Target, a restriction endonuclease from Caldanaerobacter subterraneus (possibly a single domain): MTGKEFESFIYDLFERMGYSVRLTPSSRDQGIDLIATKNGLSIGIQAKRYSTKVSNKAIQEAVAGMKYYNLSKVIVITNNYFTKSAIQLAEANEIILWDRTILTEKIRDFYS

Starting binder, a nanobody numbered sequentially rather than by an antibody scheme: EVQLVESGGGLVQAGGSLRLSCVASGIDFKGRFAAWYRQPPGNERDWVATIVGSWIAYADSVKGRFTVSRDNAKNTLYLQMNSLEPEDTATYYCWDMLEGIWGQGTLVTVSS

Modelled complex:
């Protein structure tokens, strides 16, 4: 499964959760792949389909994207896990992290 | 102990059909991010299809010919393969995201 298919899956997941979802413009790396809106609240989403743990570089990109899109809430989602440095940086910048464990829980909740 | 066991492989003539099964034990396939991969002789494993609940995606090379499904009562993932061609010859593997495990594979040989 490519990164594009993973983004499409995350798009579907947030629609099932009741969000109105849009893709961000295609041009490179503003750090946010999707914007999900519900009840006037917009959440930025970075979807990382990695064979290895997600590093702090992804978090740095998400922080930049949060500022670019003027978002108060951003989630970085992966089918893997985060490095210790990524977790520390996310906590320092109030970035929400969904690792494999959390993603699996969401799948159980919304895909049955 | 978590285990995935593929079956249903064999020799089939081009244009024929074959149905593969993947039986899971130690986990419940319901609500799981599961996939089929294949490894042609002397090549890397290629993605074939992914299923997450009712969400399904296929590689372009198999769209319209292959169908993935799941029987939760039997804890089994299926791959229905129609209009088989010699390039479909490979060992087919079942994969589960949460456990990060593979089955042992089942060989499919398509003869002209």
């Amino acid at each position: 499964m490519t990164g594009k298919e993973f983004e499409s899956f995350i798009y579907d997941l947030f629609e099932r959760m009741g969000y109105s979802v849009r893709l961000t413009p295609s041009s490179r790396d503003q750090g946010i792949d999707l914007i999900a809106t519900k009840n006037g609240l917009s959440i930025g989403i970075q979807a990382k389909r990695y064979s290895t743990k997600v590093s702090n570089k992804a978090i740095q990109e998400a922080v930049a994207g949060m500022k670019y899109y003027n978002l108060s809430k951003v989630i970085v989602i992966t089918n893997n896990y985060f490095t210790k440095s990524a977790i520390q940086l996310a906590e320092a910048n109030e970035i929400i992290l969904w690792d494999r464990t959390i993603l699996t829980e969401k799948i159980r909740d919304f895909y049955s | 102990e978590v285990q995935l066991v593929e079956s249903g492989g064999g020799l089939v003539q081009a244009g024929g059909s074959l149905r593969l099964s993947c039986v899971a034990s130690g986990i419940d396939f319901k609500g799981r991010f599961a996939a089929w991969y294949r490894q042609p002789p002397g090549n890397e494993r290629d993605w074939v299809a992914t299923i997450v609940g009712s969400w399904i995606a296929y590689a372009d090379s198999v769209k319209g010919r292959f169908t993935v499904s799941r029987d939760n009562a039997k804890n089994t993932l299926y791959l229905q393969m129609n209009s088989l061609e010699p390039e479909d010859t490979a060992t087919y593997y079942c994969w589960d995201m949460l456990e990060g495990i593979w089955g042992q594979g089942t060989l499919v040989t398509v003869s002209s």

The site combined one helical stretch of the target (Glu5, Ser8, Phe9, Asp12, Arg16), another (Arg100, Leu103, Thr104, Ile107) and the loop residues Met1, Asn79 and Tyr111. The binder's Phe33 in CDR1, Trp47 in the framework, and Thr50, Val52 and Trp55 in CDR2 gathered around the target's Met1 and Phe9, while CDR3 lay along the stretch beginning at Arg100. All structures and binding outcomes here were computed, with no experiment behind them.

Each round mutated the running best, at first the starting binder, and only a predicted improvement was carried forward.

Round 1 introduced p.Thr50Leu in CDR2, where threonine packed against the target's Met1. The mutation was predicted to destabilize the complex. No reliable pose emerged, so the cause was uncertain, but the larger leucine may have crowded Met1.

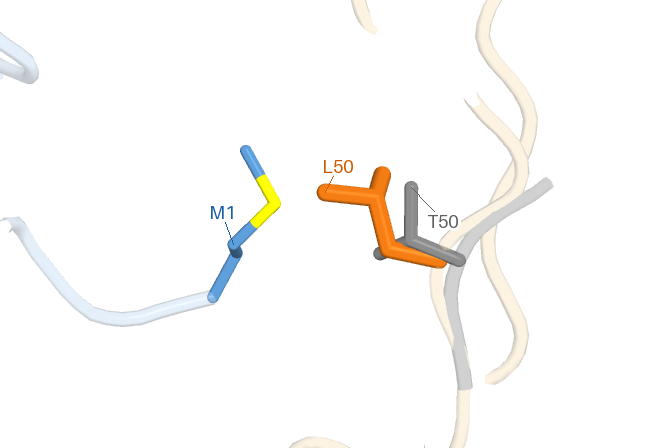
p.Thr50Leu laid onto the earlier pose beside Met1, with the old side chain gray, the new one orange and target residues blue. Here and below, any dashes link polar atoms that lie close in one sampled model; the discussion ignores those that don't recur across predictions.

Round 2 tested p.Ser54Asp in CDR2, whose serine hydrogen-bonded to the target's Arg16. The predicted call was better, and the variant became the running best. Aspartate formed a salt bridge with Arg16, and the binder's Leu98 gained a backbone hydrogen bond to Arg100. A negative charge probably suited the positive arginine more than a neutral hydroxyl did.

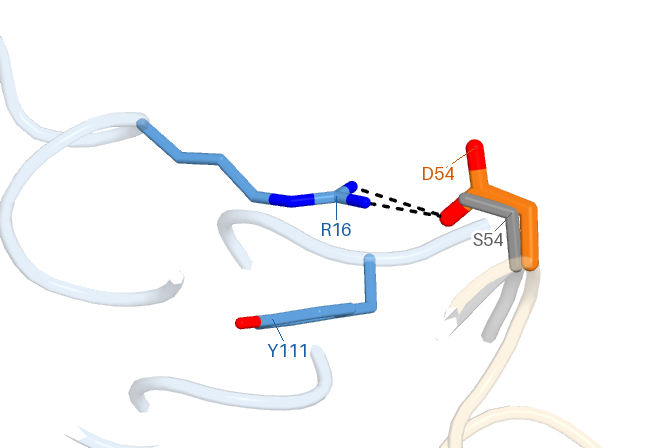
p.Ser54Asp with the target's Arg16 and Tyr111.

Round 3 made p.Trp95Phe in CDR3, where tryptophan only grazed the target's Arg49 and Asn79. Binding was expected to stay about level with the running best. Phenylalanine kept no consistent target contact, while the binder's Met97 picked up packing on Met1. The larger ring apparently contributed little, though Trp95 was retained.

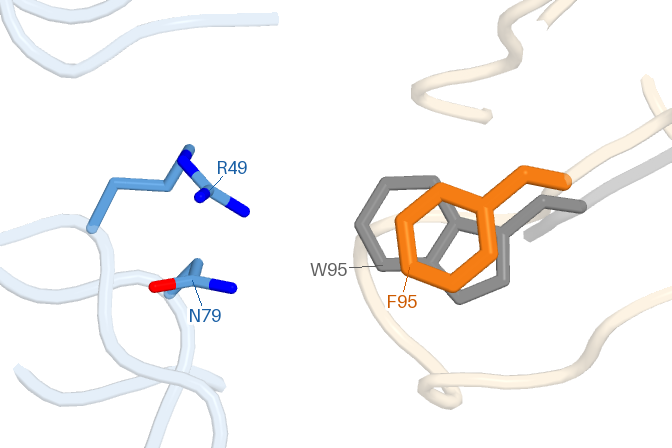
p.Trp95Phe with the target's Arg49 and Asn79.

Round 4 brought p.Arg32Pro to CDR1, where arginine lightly brushed the target's Ile107. The modelled complex was destabilized, and the binder could not be placed with confidence. So marginal a contact hardly explained the loss; Arg32 may instead have supported the loop's shape.

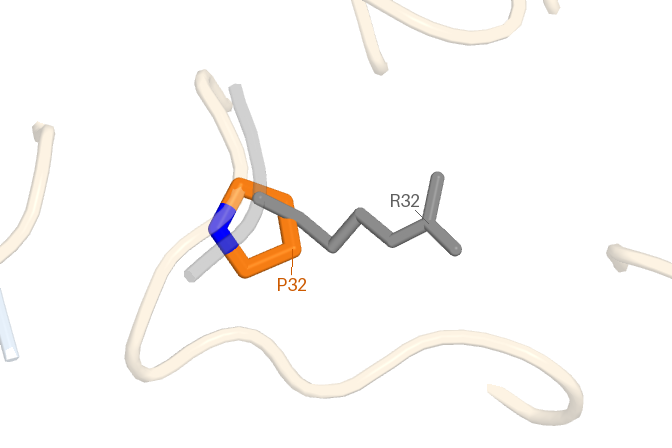
p.Arg32Pro, with no target residue near enough to be drawn.

Round 5 combined p.Gly53His + p.Leu98Asn. Gly53 in CDR2 skimmed the target's Tyr111 and Ser112, while Leu98 in CDR3 packed on Arg100 and Thr104 and bonded to Arg100 through its backbone. The computed verdict was far worse, with no dependable pose. Histidine may have strained the CDR2 turn, or asparagine may have given up useful packing, but the two effects could not be separated.

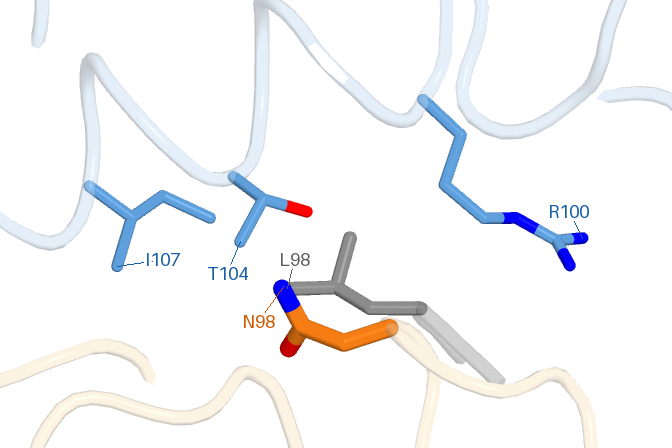
p.Leu98Asn laid onto the earlier pose, with the target's Arg100, Thr104 and Ile107.

Round 6 tried p.Asp54Thr, replacing the salt-bridge partner of the target's Arg16. Binding was expected to decrease relative to the running best. Threonine offered Arg16 only a hydrogen bond, and the hydrogen bonds from the binder's Tyr37 to the Met1 backbone and from Leu98 to Arg100 disappeared. With serine and threonine both trailing aspartate, charge seemed the likely advantage.

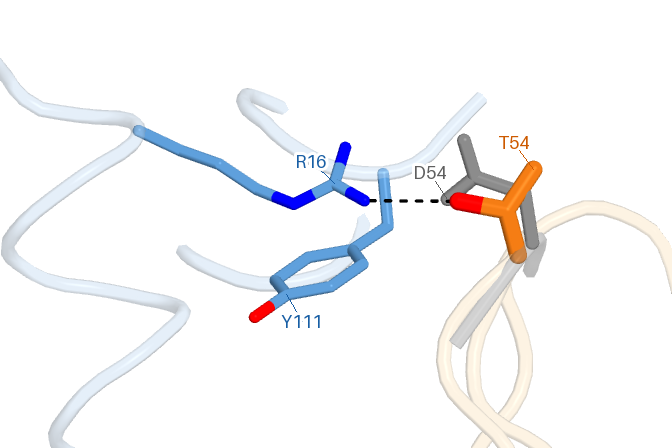
p.Asp54Thr with the target's Arg16 and Tyr111.

Round 7 introduced p.Met97Leu in CDR3, where methionine rested against the target's Asn79. The predicted stability of the complex was essentially unchanged, so Met97 stayed. Leucine packed on the same residue, suggesting that these similarly sized aliphatic side chains did much the same job.

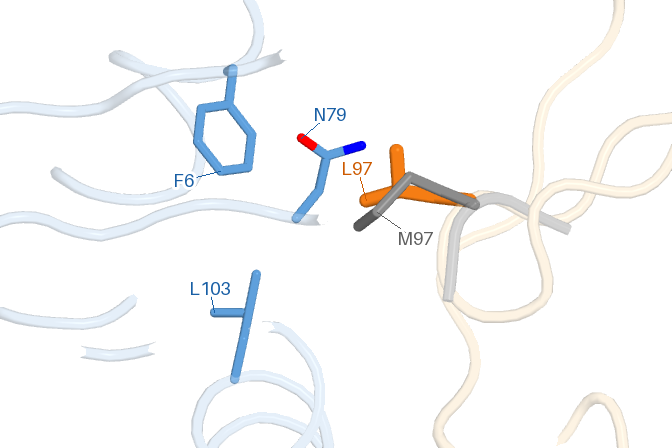
p.Met97Leu with the target's Phe6, Asn79 and Leu103.

Round 8 paired p.Met97Phe + p.Leu98Glu, altering the methionine on the target's Asn79 and the leucine on Arg100 and Thr104. The prediction came out better, making this the running best. Phe97 packed on Asn79, Arg100 and Ile107 and took over the backbone hydrogen bond to Arg100. Glu98 kept the Thr104 packing and formed a salt bridge with Arg108. The binder's Tyr37 lost its bond to Met1, and Trp55 its packing on Tyr111. Broader packing and a new charge pair plausibly outweighed those losses, though neither mutation could be credited alone.

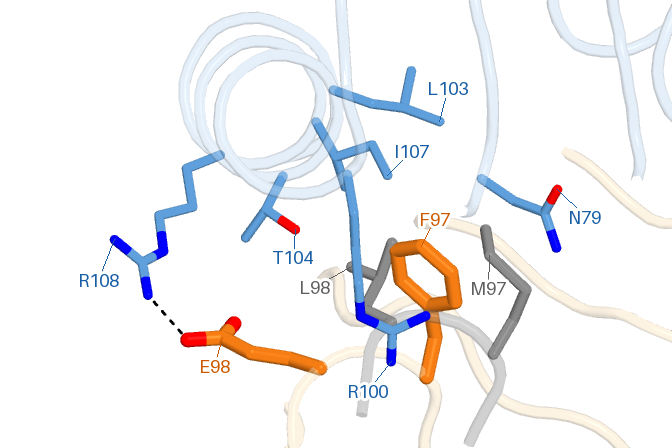
p.Met97Phe + p.Leu98Glu with the target's Asn79, Arg100, Leu103, Thr104, Ile107 and Arg108.

Round 9 tested p.Gly31Val + p.Asp54Glu. Gly31 in CDR1 made glancing contact with the target's Ile107 and Tyr111, and Asp54 was paired with Arg16. Binding was expected to fall far below the running best. Glu54 preserved the salt bridge and Val31 found no lasting partner, so the contacts did not explain the drop. CDR1 may have needed glycine's flexibility, or the longer acid may have fitted less well.

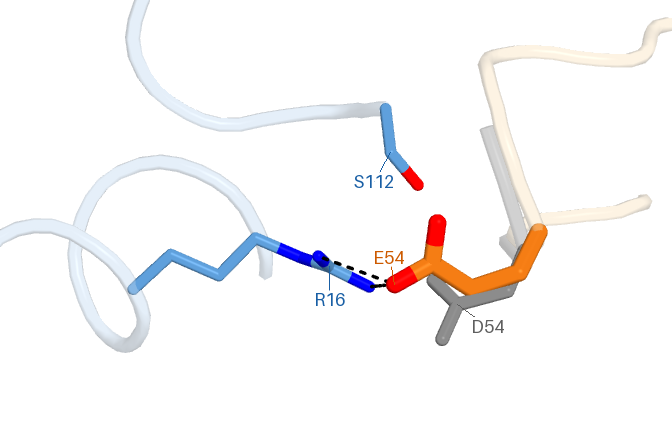
p.Asp54Glu with the target's Arg16 and Ser112.

Round 10 made p.Arg32Leu, at an arginine that by then had no persistent target contact. The mutation was predicted to destabilize the complex severely, and no trustworthy pose resulted. Since leucine and proline had both fared poorly, a structural role for this long, charged side chain within the binder seemed plausible.

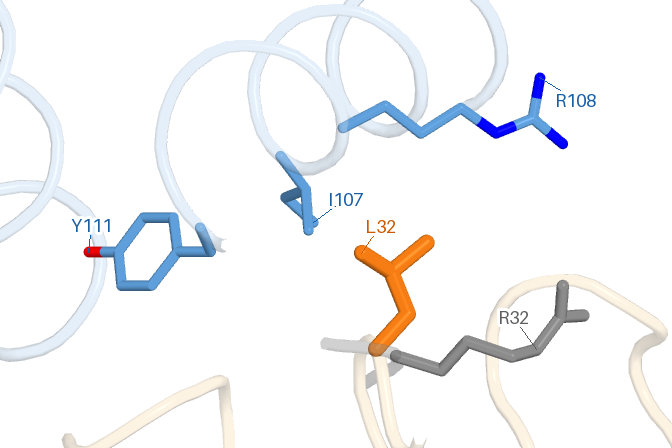
p.Arg32Leu with the target's Ile107, Arg108 and Tyr111.

Round 11 tried p.Phe97Trp, where phenylalanine packed on the target's Asn79, Arg100 and Ile107 and made a backbone hydrogen bond to Arg100. The computed call was better, and this became the running best. Tryptophan kept all of those contacts, reached Leu103 and hydrogen-bonded to Thr104. Its larger indole ring probably covered the helix face more fully, while supplying an NH donor that phenylalanine lacks.

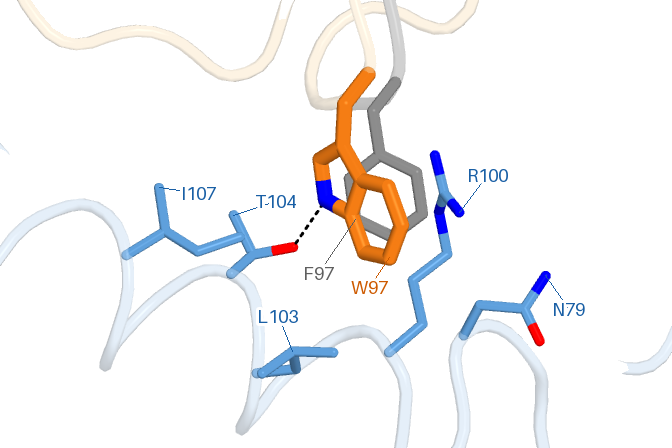
p.Phe97Trp with the target's Asn79, Arg100, Leu103, Thr104 and Ile107.

Round 12 combined p.Gly31Glu + p.Val52Trp. Gly31 lay at the fringe of the target's Ile107 and Tyr111, and Val52 in CDR2 packed on Phe9 and Tyr111. Binding was expected to decrease sharply, and the model settled on no convincing pose. Tryptophan may have overfilled the space held by valine, or losing glycine may have disturbed CDR1; either could have been responsible.

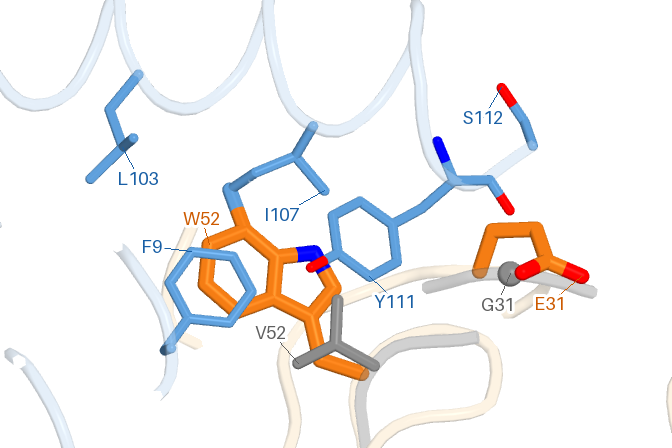
p.Gly31Glu + p.Val52Trp with the target's Phe9, Leu103, Ile107, Tyr111 and Ser112.

Round 13 introduced p.Trp97Leu, replacing the residue that packed on the target's Asn79, Arg100, Leu103 and Ile107 and hydrogen-bonded to Arg100 and Thr104. The modelled complex was greatly destabilized. Leucine touched only Asn79 and Thr104 and made neither hydrogen bond, although the binder's Val52 gained packing on Ile107. Leucine had matched methionine earlier, but it appeared too small to stand in for the indole.

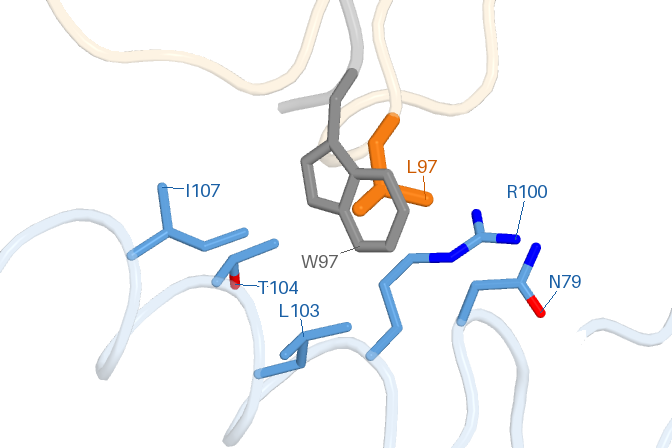
p.Trp97Leu with the target's Asn79, Arg100, Leu103, Thr104 and Ile107.

Round 14 tested p.Phe33Arg in CDR1, where phenylalanine sat against the target's Met1, Phe9 and Ile107. The predicted verdict was worse. Arginine still packed on Met1 and Ile107 and added a hydrogen bond to Asn79, but lost Phe9, and the binder's Trp97 traded its Thr104 hydrogen bond for simple packing. A charged group was probably a poor substitute for a ring in this hydrophobic patch.

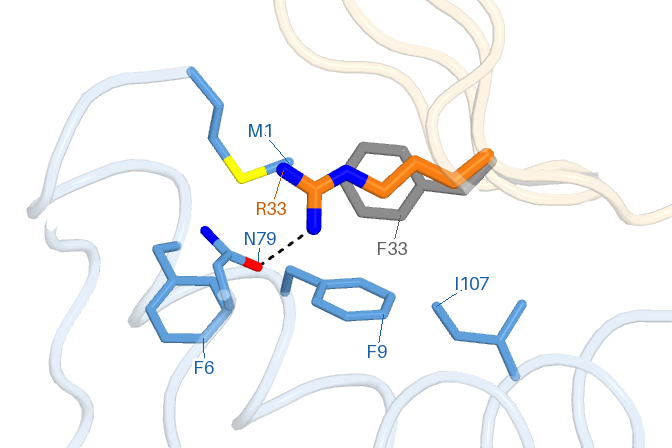
p.Phe33Arg with the target's Met1, Phe6, Phe9, Asn79 and Ile107.

Round 15 paired p.Gly53Phe + p.Trp97Asn. Gly53 just reached the target's Tyr111, while Trp97 spanned Asn79 and the helix from Arg100 to Ile107. Binding was expected to drop far below the running best, and the pose could not be established. A small polar residue was unlikely to replace the indole's packing, but a bulky ring at position 53 may also have contributed.

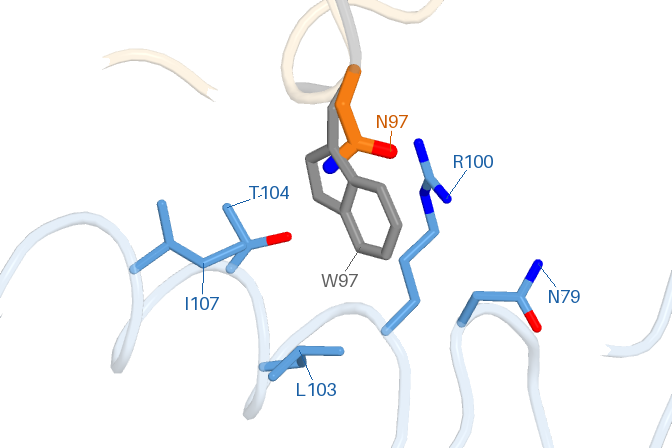
p.Trp97Asn laid onto the earlier pose, with the target's Asn79, Arg100, Leu103, Thr104 and Ile107.

Round 16 made p.Glu98Asp, where glutamate packed on the target's Thr104 and formed a salt bridge with Arg108. This was predicted to destabilize the complex. Aspartate held the salt bridge but no longer packed on Thr104, suggesting that glutamate's extra methylene mattered beyond its charge.

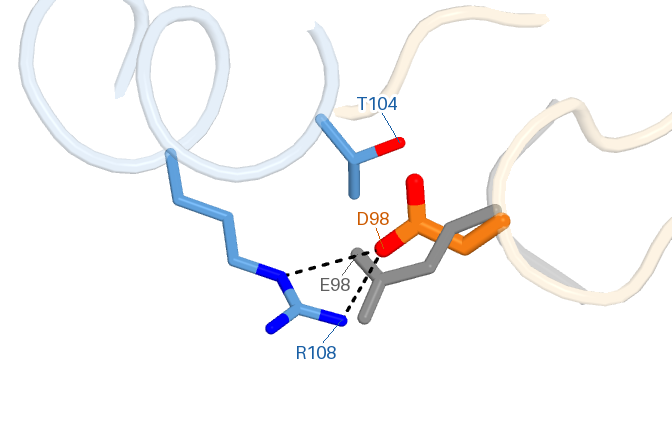
p.Glu98Asp with the target's Thr104 and Arg108.

Round 17 combined p.Trp97Ile + p.Glu98Asp, changing both the tryptophan lying across the target's Asn79 and the Arg100 helix and the glutamate on Thr104 and Arg108. The computed call was far worse, and the binder adopted a different pose. Ile97 packed on Phe6, Arg49 and Asn79, with a backbone hydrogen bond to Arg49. Asp98 bonded to Ser51 through its backbone, hydrogen-bonded to Asn79 and formed a salt bridge with Arg100. Shrinking both side chains probably loosened CDR3 from its place along the helix, and the new contacts apparently did not compensate.

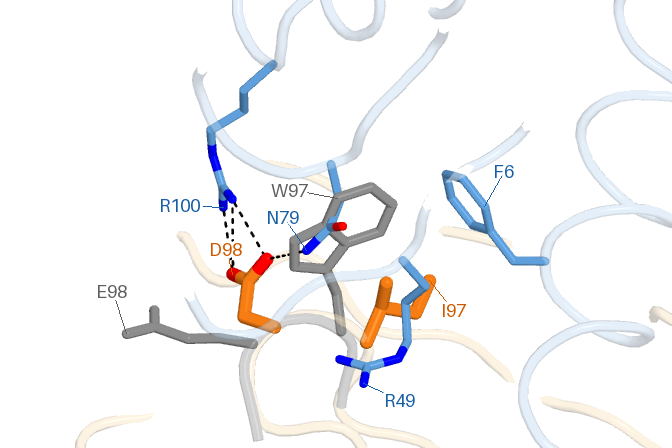
p.Trp97Ile + p.Glu98Asp with the target's Phe6, Arg49, Asn79 and Arg100, the old binder laid onto the new pose.

The best design overall came from round 11 and carried p.Ser54Asp + p.Met97Trp + p.Leu98Glu. It was predicted to bind far better than the starting nanobody, with a confidently modelled interface.

Final binder: EVQLVESGGGLVQAGGSLRLSCVASGIDFKGRFAAWYRQPPGNERDWVATIVGDWIAYADSVKGRFTVSRDNAKNTLYLQMNSLEPEDTATYYCWDWEEGIWGQGTLVTVSS

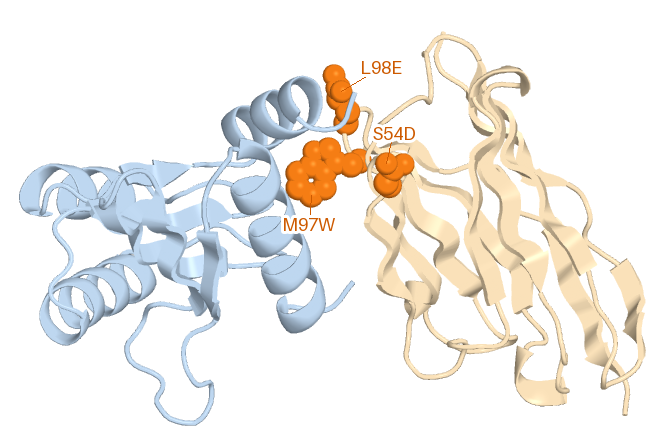
The final complex, with the target pale blue, the binder pale orange and the side chains that differ from the start as orange spheres.

Against this target, the predictions favored a hydrophobic center flanked by acids. The binder's Phe33, Trp47, Thr50, Val52 and Trp55 covered the surface around the target's Met1 and Phe9, with Ala57 against Glu5. Position 97 did best as tryptophan, a large aromatic able to span Asn79, Arg100, Leu103 and Ile107 while hydrogen-bonding to Thr104. Position 98 preferred glutamate to aspartate, pairing with Arg108 while still packing on Thr104. Aspartate at 54 outdid the neutral hydroxyl residues opposite Arg16, although its salt bridge was not among the contacts noted in the final model.

The predictions disfavored smaller side chains at 97, arginine at 33, leucine at 50 and replacing Arg32, despite its scant contact with the target. Variants that enlarged Gly31, Val52 or Gly53 also fared poorly, but each carried a second mutation, so the case for keeping those positions small remained tentative.